How does a small protein hold on to a surface that is part helix and part exposed strand? The strand calls for backbone hydrogen bonds, its greasy side chains call for cover, and the polar groups nearby need partners to replace the water they lose. That was the problem posed by this site on a MobA-like NTP transferase domain-containing protein from Clostridiaceae. Nobody measured binding here; every structure and outcome came from a predictive model.

The target's sequence was: MKINLILLAAGNSKRFLENKLLYKINGKDMYMYILDTIKNINFNKVIFVTQYEEIQKELKKYNFNIVINTESYKGISSSIQLGINYDKSADGYMFMVCDQPFIKIQTIRNLIHAFNVSNTGIVAVSYNKKPRNPVIFSRKYLNSLLSLNGDIGGSSILKNNLHDLILVEVSEKIEICDIDTKDDLKIIKY

The starting minibinder was: MARVDLNRVRVVYFDEFGDLFVYIRRKDGTLLMHAPEDDEEALRRILRELEEVRDSNSSSSSSESELLREAIEAVRRLLRRLRRR

This is the structural model for those sequences.
């Protein structure tokens, strides 16, 4: 099945005024951890949605589809919708956030496997049986995703469609940790 | 309020690499667990979930009960093999 990856890098970190995606962990930009993890996965298209033009300059050397969100103030739904509207022809849409740098490639492979084998509508990572990112939505949810508004993400769609949800359980909390502050880095062994 | 079955083992299989995949139907979505065959901790986590399903609902159909027993025994065989090294 064709899966488009939508990388959400439109930072809305109110605790950082700087672009945290260029923050270095062990000498490597945080967003580069995600790119290294996905580089060997055969997505139909990889779509990077960002409000920051300087990230566009850094990304020119890669074979990505870059979308600048000039209306990121409208919330996460605007970035989701830009990523979808870039190419609505895929069978599924995976959403990843770039502030989860330690998601493992095997977890992403398990999401894709479950989506392909189960003929399901929604596949999400879970930790302690609670849904997390990343998440794959089937194209049958495109109208629901395009109807999101403000800072409402896909969680309401998950809650209303539990019959069509697969949770891919991970055992290590580091995979689902968001890096929002410098204190978050003190908990992680990297 | 009517009773609802909350947990059911749906599918247990090994892929072409020997990795174990277990799908457990739950009220809050189907849970997928994955274990490589040489990962003792992952296998033990799967075994606990399967045993919890067995202990919480034993009045399933005979085919469902048989699948669950076969899944538990398959995991136990793998754990015994790992411990004999």

The binder had 85 residues, so anything numbered above 100 belongs to the target. Its third strand paired with the target's Leu165 to Glu169, while its sheet faced the helix bearing Gln106, Asn110 and His113. Each round made several swaps in the parent, meaning the best design so far.

We began with phenylalanine 21 to tyrosine, leucine 31 to valine, leucine 32 to lysine and histidine 34 to phenylalanine. Phe21 had rested on His113, and Leu31 on Lys129 and Glu169. Leu32 had covered Val168 while pairing with the target's backbone, and His34 had hydrogen-bonded to Asn110. In summary, the prediction was a large setback. No reliable pose emerged. Putting a charge against greasy Val168 may have been costly, though any of the swaps could share the blame.

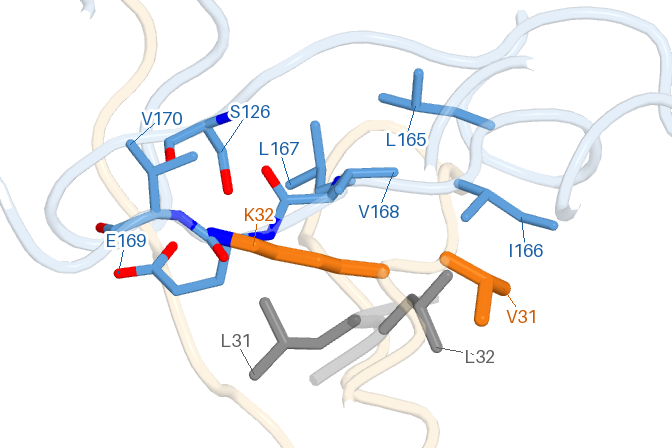
Leucine 32 to lysine and leucine 31 to valine, overlaid on the parent's pose near Leu167, Val168 and Glu169, with old side chains gray, new ones orange and target residues blue. Dashes in these pictures mark polar contacts in a single prediction; the text follows the consensus of the predictions, so the two can differ.

Next came phenylalanine 21 to threonine, arginine 26 to tryptophan, leucine 32 to tyrosine and histidine 34 to tryptophan. Three of these sites were familiar, and Arg26, in a loop, had lain against the similarly charged Lys129. Think of this set as a steep downgrade to predicted binding. The model could not place the binder with confidence, perhaps because two bulky rings crowded the pairing strand.

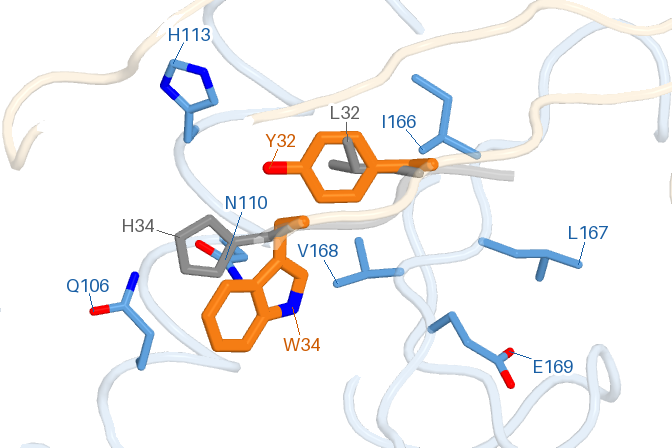
Leucine 32 to tyrosine and histidine 34 to tryptophan, overlaid on the parent's pose near Gln106, Asn110 and Val168.

Round three tried arginine 3 to lysine, phenylalanine 21 to tyrosine and leucine 32 to phenylalanine. Arg3 had no lasting contact, while the other two sat on His113 and Val168. This variant's predicted affinity sank below the parent's. Yet Tyr21 still met His113, and Phe32 kept the strand pairing while also reaching Asn110 and His113. The contacts did not explain the loss.

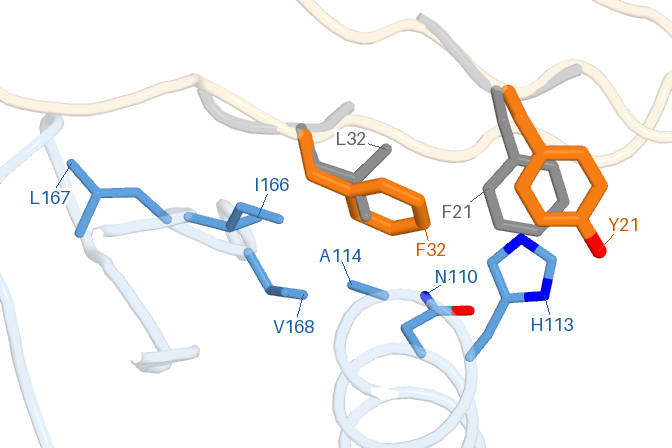
Leucine 32 to phenylalanine and phenylalanine 21 to tyrosine, with Asn110, His113 and Val168.

Round four combined phenylalanine 21 to tyrosine, glycine 29 to tyrosine, histidine 34 to tyrosine and serine 65 to lysine. Phe21 had leaned on His113, loop residue Gly29 had grazed Leu162 and Leu165, His34 had met Gln106 and Asn110, and helical Ser65 had no steady partner. Relative to the parent, modelled binding improved, and all four swaps were carried forward. Tyr29 now lay across Leu165 and Leu167, Tyr21 and Tyr34 kept their predecessors' packing, and Lys65 stayed clear. Elsewhere, Tyr23 gained a hydrogen bond to His113, and Leu6 reached Ile166. Covering two leucines with a ring plausibly helped, but no swap was tested alone.

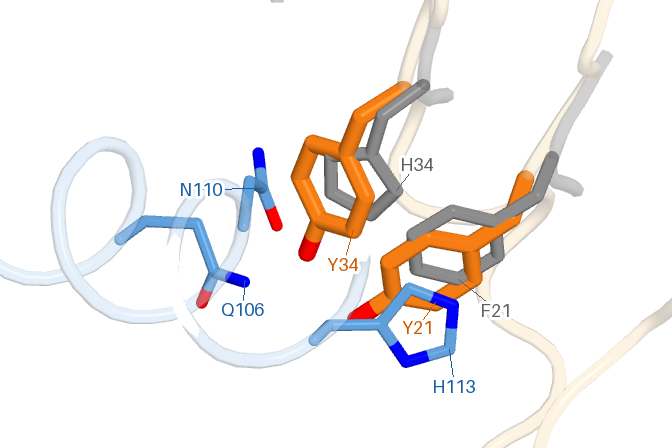
Histidine 34 to tyrosine and phenylalanine 21 to tyrosine, with Gln106, Asn110 and His113.

Then came aspartate 28 to asparagine, tyrosine 34 to isoleucine and glutamate 49 to tyrosine. Asp28 had touched Leu162, Tyr34 had covered Gln106 and Asn110, and Glu49, on the first helix, had formed a salt bridge with Lys129. Against the parent, this variant likely lost heavily on binding. It found no dependable pose, and giving up both a salt bridge and a broad ring may have been too much.

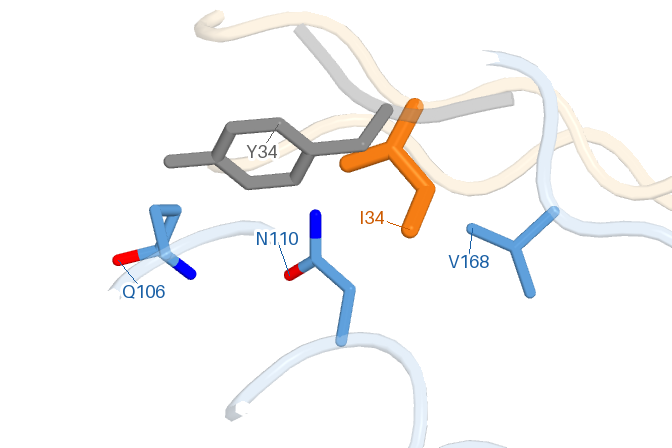
Tyrosine 34 to isoleucine, with Gln106, Asn110 and Val168.

Round six made tyrosine 21 to asparagine, tyrosine 23 to phenylalanine, aspartate 28 to valine and leucine 32 to isoleucine. Both tyrosines had met His113 from the second strand, Tyr23 also touching Ala114 and Ile166; Asp28 and Leu32 had contacted Leu162 and Val168. The computed result was a major setback, with no trustworthy pose. Phenylalanine lacks the hydroxyl that can bond to histidine, so His113 may have lost its polar partner along with the ring at 21.

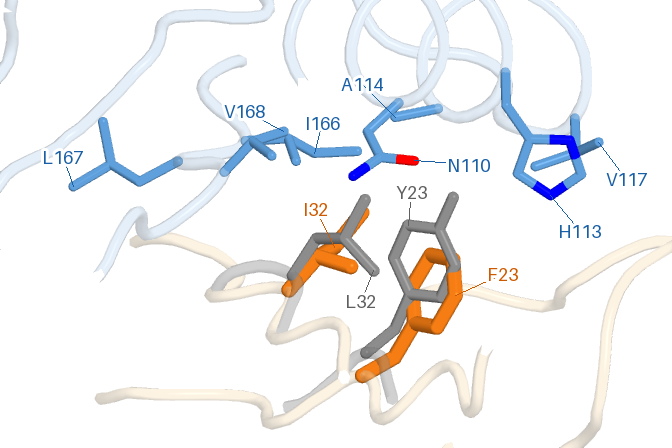
Leucine 32 to isoleucine and tyrosine 23 to phenylalanine, with His113, Ile166 and Val168.

Round seven took arginine 3 to lysine, tyrosine 21 to asparagine and tyrosine 34 to arginine. In this parent, Arg3 had hydrogen-bonded to Asn119, and both tyrosines had rested on the target's helix. Think of these as a downgrade to expected binding. Lys3 found Asn116 and Val117, Arg34 bonded to Asn110, and Glu52 paired with Lys129. But Asn21 lost contact, and Tyr23 let go of His113 and Ala114. The new polar links apparently could not replace the aromatic packing.

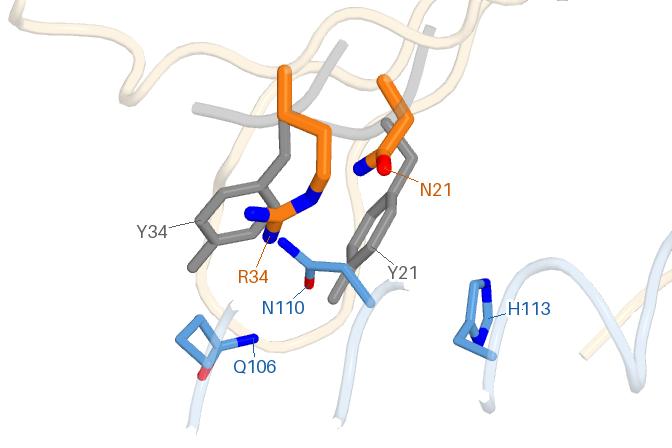
Tyrosine 34 to arginine and tyrosine 21 to asparagine, with Gln106, Asn110 and His113.

Round eight tried valine 4 to asparagine, tyrosine 23 to leucine and aspartate 28 to threonine. Val4 had brushed Val117, Tyr23 had spanned His113, Ala114 and Ile166, and Asp28 had touched Leu162. Affinity probably sank far below the parent's. Thr28 kept its contact, but Asn4 and Leu23 made none that lasted. Leu6 came away too, and Leu32 lost its backbone bond to Glu169. Leucine was perhaps too short to bridge the target's helix and strand.

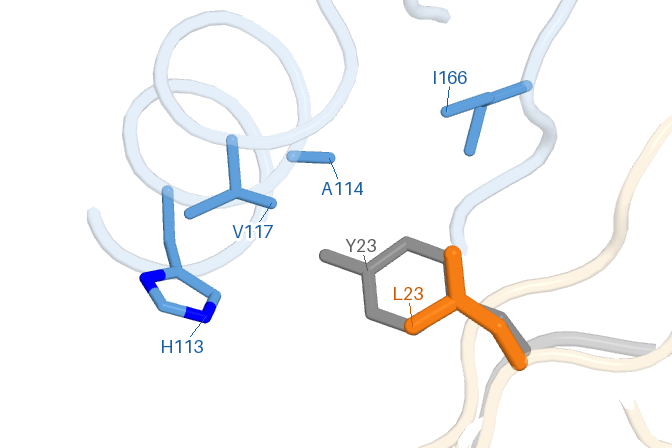
Tyrosine 23 to leucine, with His113, Ala114 and Ile166.

Next were asparagine 7 to lysine, tyrosine 21 to arginine, aspartate 28 to glycine and tyrosine 29 to phenylalanine. Asn7 had been free of the target, Tyr21 had met His113, and the loop pair had covered Leu162, Leu165 and Leu167. Compared with the parent, predicted binding deteriorated sharply. Lys7 stayed free, Phe29 kept both its leucines, and Arg21 bonded to Asn110 and His113. However, Gly28 only skimmed the surface, Leu6 lifted off, and Tyr23 lost its hydrogen bond. Arginine may have competed for His113, or glycine loosened the loop.

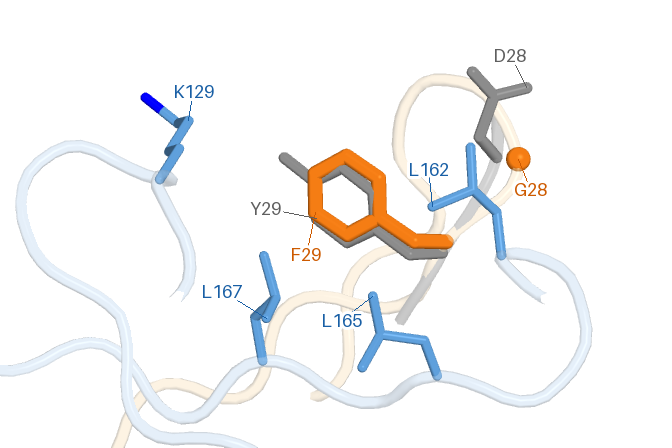
Tyrosine 29 to phenylalanine and aspartate 28 to glycine, with Leu162, Leu165 and Leu167.

Round ten made alanine 2 to proline, valine 4 to isoleucine and arginine 10 to valine. Ala2 and Val4, in the N-terminal loop, had only brushed Val117, and Arg10, on the first strand, had no steady contact. Against the parent, this variant likely won on binding by a wide margin, and all three swaps were kept. Ile4 packed against Val117 and formed a backbone hydrogen bond with it. Pro2 and Val10 stayed off the target, but proline restricts a chain and valine suits a strand, so they may have steadied the binder. The credit belonged to the set.

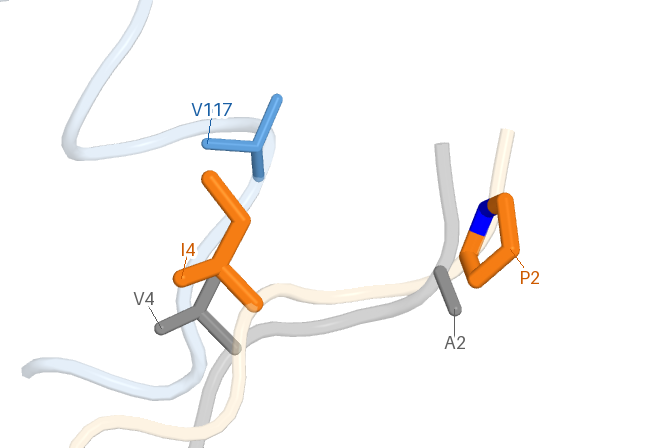
Valine 4 to isoleucine and alanine 2 to proline, with Val117.

Then came leucine 6 to phenylalanine, tyrosine 21 to alanine and leucine 31 to alanine. Leu6 had sat against Ser118 and Ile166, Tyr21 against His113, and Leu31 against Lys129 and Leu167. In sum, the model predicted a severe setback and offered no convincing pose. The alanines presumably stripped away packing, while phenylalanine may have fitted poorly.

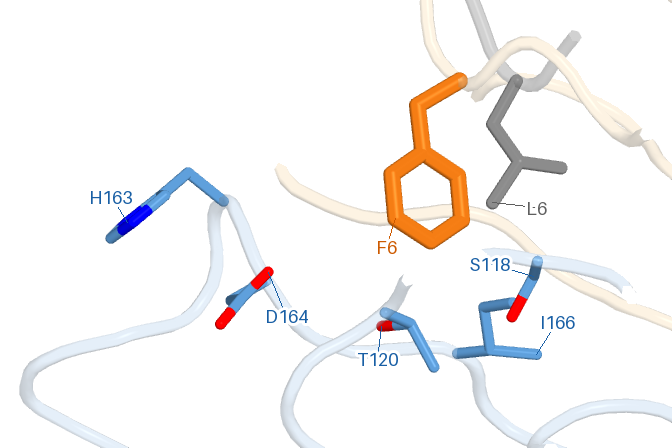
Leucine 6 to phenylalanine, with Ser118 and Ile166.

Round twelve took arginine 3 to threonine, isoleucine 4 to valine, tyrosine 21 to alanine and tyrosine 34 to tryptophan. Arg3 had skimmed Val117 and Asn119, Ile4 had held Val117, and the tyrosines had faced the helix. Think of this as a downgrade to modelled binding. Thr3 stayed marginal, Trp34 covered Gln106 and Asn110, and Val4 kept the backbone bond, which therefore did not require isoleucine. Ala21 lost His113, whose hydrogen bond passed from Tyr23 to Tyr13. The missing ring at 21 was a plausible cause.

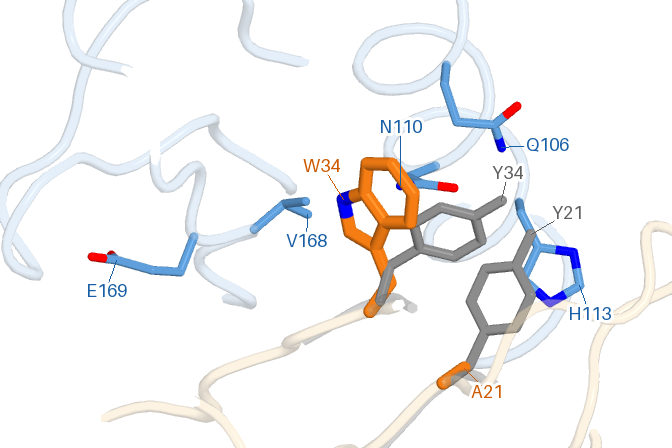
Tyrosine 34 to tryptophan and tyrosine 21 to alanine, with Gln106, Asn110 and His113.

Round thirteen combined leucine 6 to tyrosine, arginine 26 to histidine, leucine 31 to valine and tyrosine 34 to methionine. Leu6 had touched Ser118 and Ile166, Arg26 had been near Lys129, Leu31 had covered Lys129 and Leu167, and Tyr34 had covered Gln106 and Asn110. Predicted affinity fell well below the parent's. Tyr6 kept its neighbours and His26 eased the charge repulsion, but Val31 hardly reached the target, Met34 held only Gln106, and Tyr23 again ceded its bond to Tyr13. Thinner packing along the third strand probably outweighed any relief.

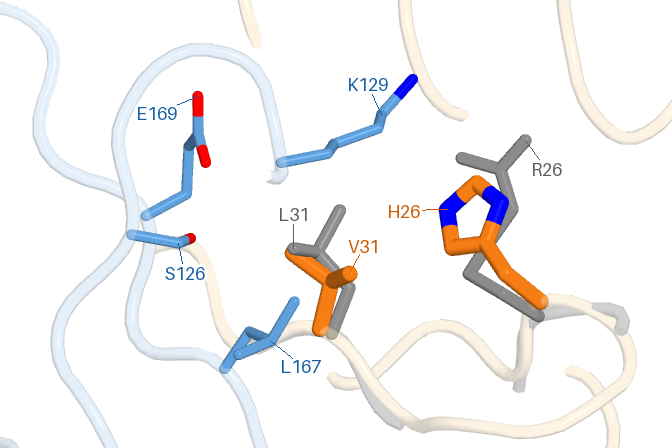
Leucine 31 to valine and arginine 26 to histidine, with Lys129, Leu167 and Glu169.

Next came leucine 6 to tyrosine, threonine 30 to glutamine and glutamate 49 to glutamine. Leu6 and Thr30 had both touched Ile166, Thr30 had paired with the backbone of Leu165 and Leu167, and Glu49 had bridged to Lys129. Relative to the parent, computed binding deteriorated greatly. Tyr6 left Ile166 for Asn119, Gln30 bonded to His163 but lost the Leu165 pairing, and Gln49 kept only a hydrogen bond to Lys129. Tyr23 also lost Ile166 and its bond to His113. Fresh contacts elsewhere seemingly could not offset a frayed strand and a lost charge pair.

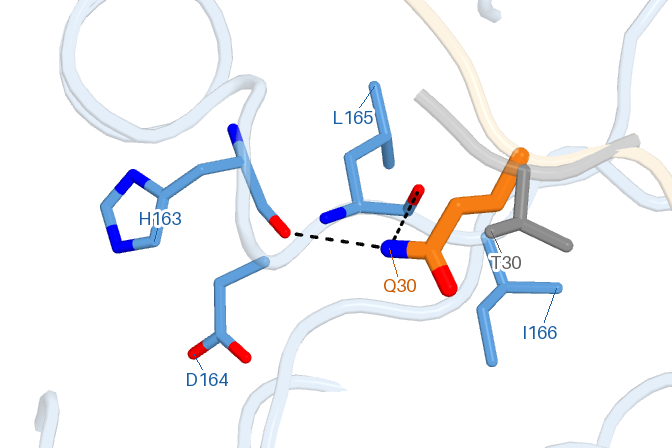
Threonine 30 to glutamine, with His163, Leu165 and Ile166.

Round fifteen made tyrosine 21 to threonine, tyrosine 23 to asparagine, arginine 45 to threonine and glutamate 49 to tryptophan. The tyrosines had flanked His113, while the helical Arg45 and Glu49 had bonded to Ser171 and Lys129. Against the parent, this variant likely lost badly on binding. No credible pose remained, perhaps because two separate anchoring regions were disturbed at once.

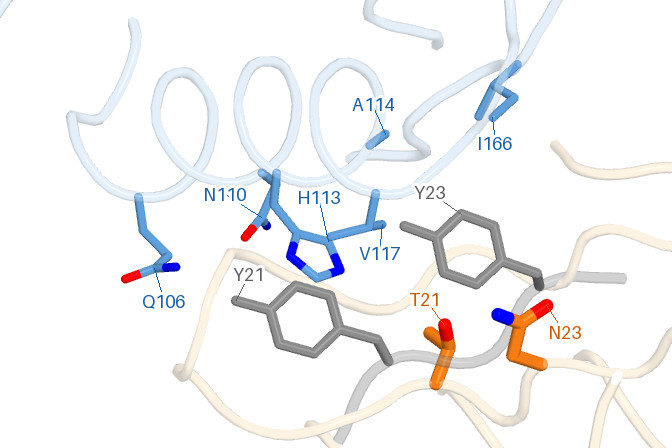
Tyrosine 23 to asparagine and tyrosine 21 to threonine, overlaid on the parent's pose near His113, Ala114 and Ile166.

The best design was therefore the one from round ten, which also carried the swaps of round four. It had a confidently modelled interface and was predicted to bind far better than the start.

Its sequence was: MPRIDLNRVVVVYFDEFGDLYVYIRRKDYTLLMYAPEDDEEALRRILRELEEVRDSNSSSSSSEKELLREAIEAVRRLLRRLRRR

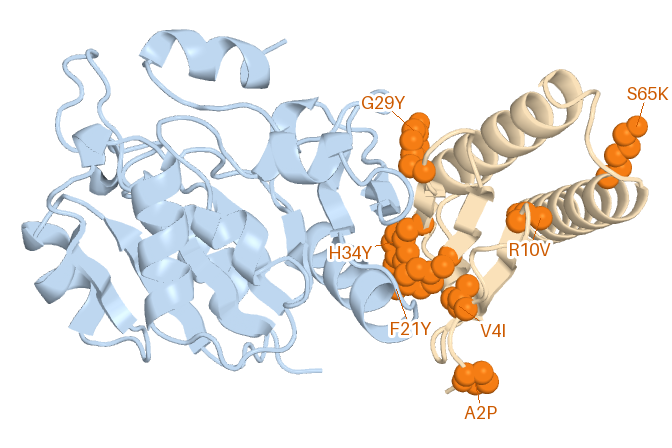
The final complex, with the target pale blue, the binder pale orange and side chains changed from the start as orange spheres.

So what did this target want? Because swaps always came in groups, each answer is an inference. The predictions favored an intact strand pairing through Thr30 and Leu32, with leucines at 31 and 32 covering Leu167 and Val168. They favored aromatic rings against the helix: Tyr13, Tyr21 and Tyr23 around His113, with Tyr23 supplying a hydrogen bond, and Tyr34 over Gln106 and Asn110. At the edges, they favored a ring at 29 over Leu165 and Leu167, Asp28 beside Leu162, a branched hydrophobic residue at 4 against Val117, and Leu6 on Ile166. From the binder's helix, Glu49 supplied a negative charge for Lys129, and Arg45 a hydrogen bond to Ser171.

The changes to avoid, by these predictions, were removing the rings at 21, 23 or 34, shrinking Leu31, enlarging Leu6, replacing Leu32 or Asp28, neutralizing Glu49, and trading packing or backbone pairing for scattered polar contacts.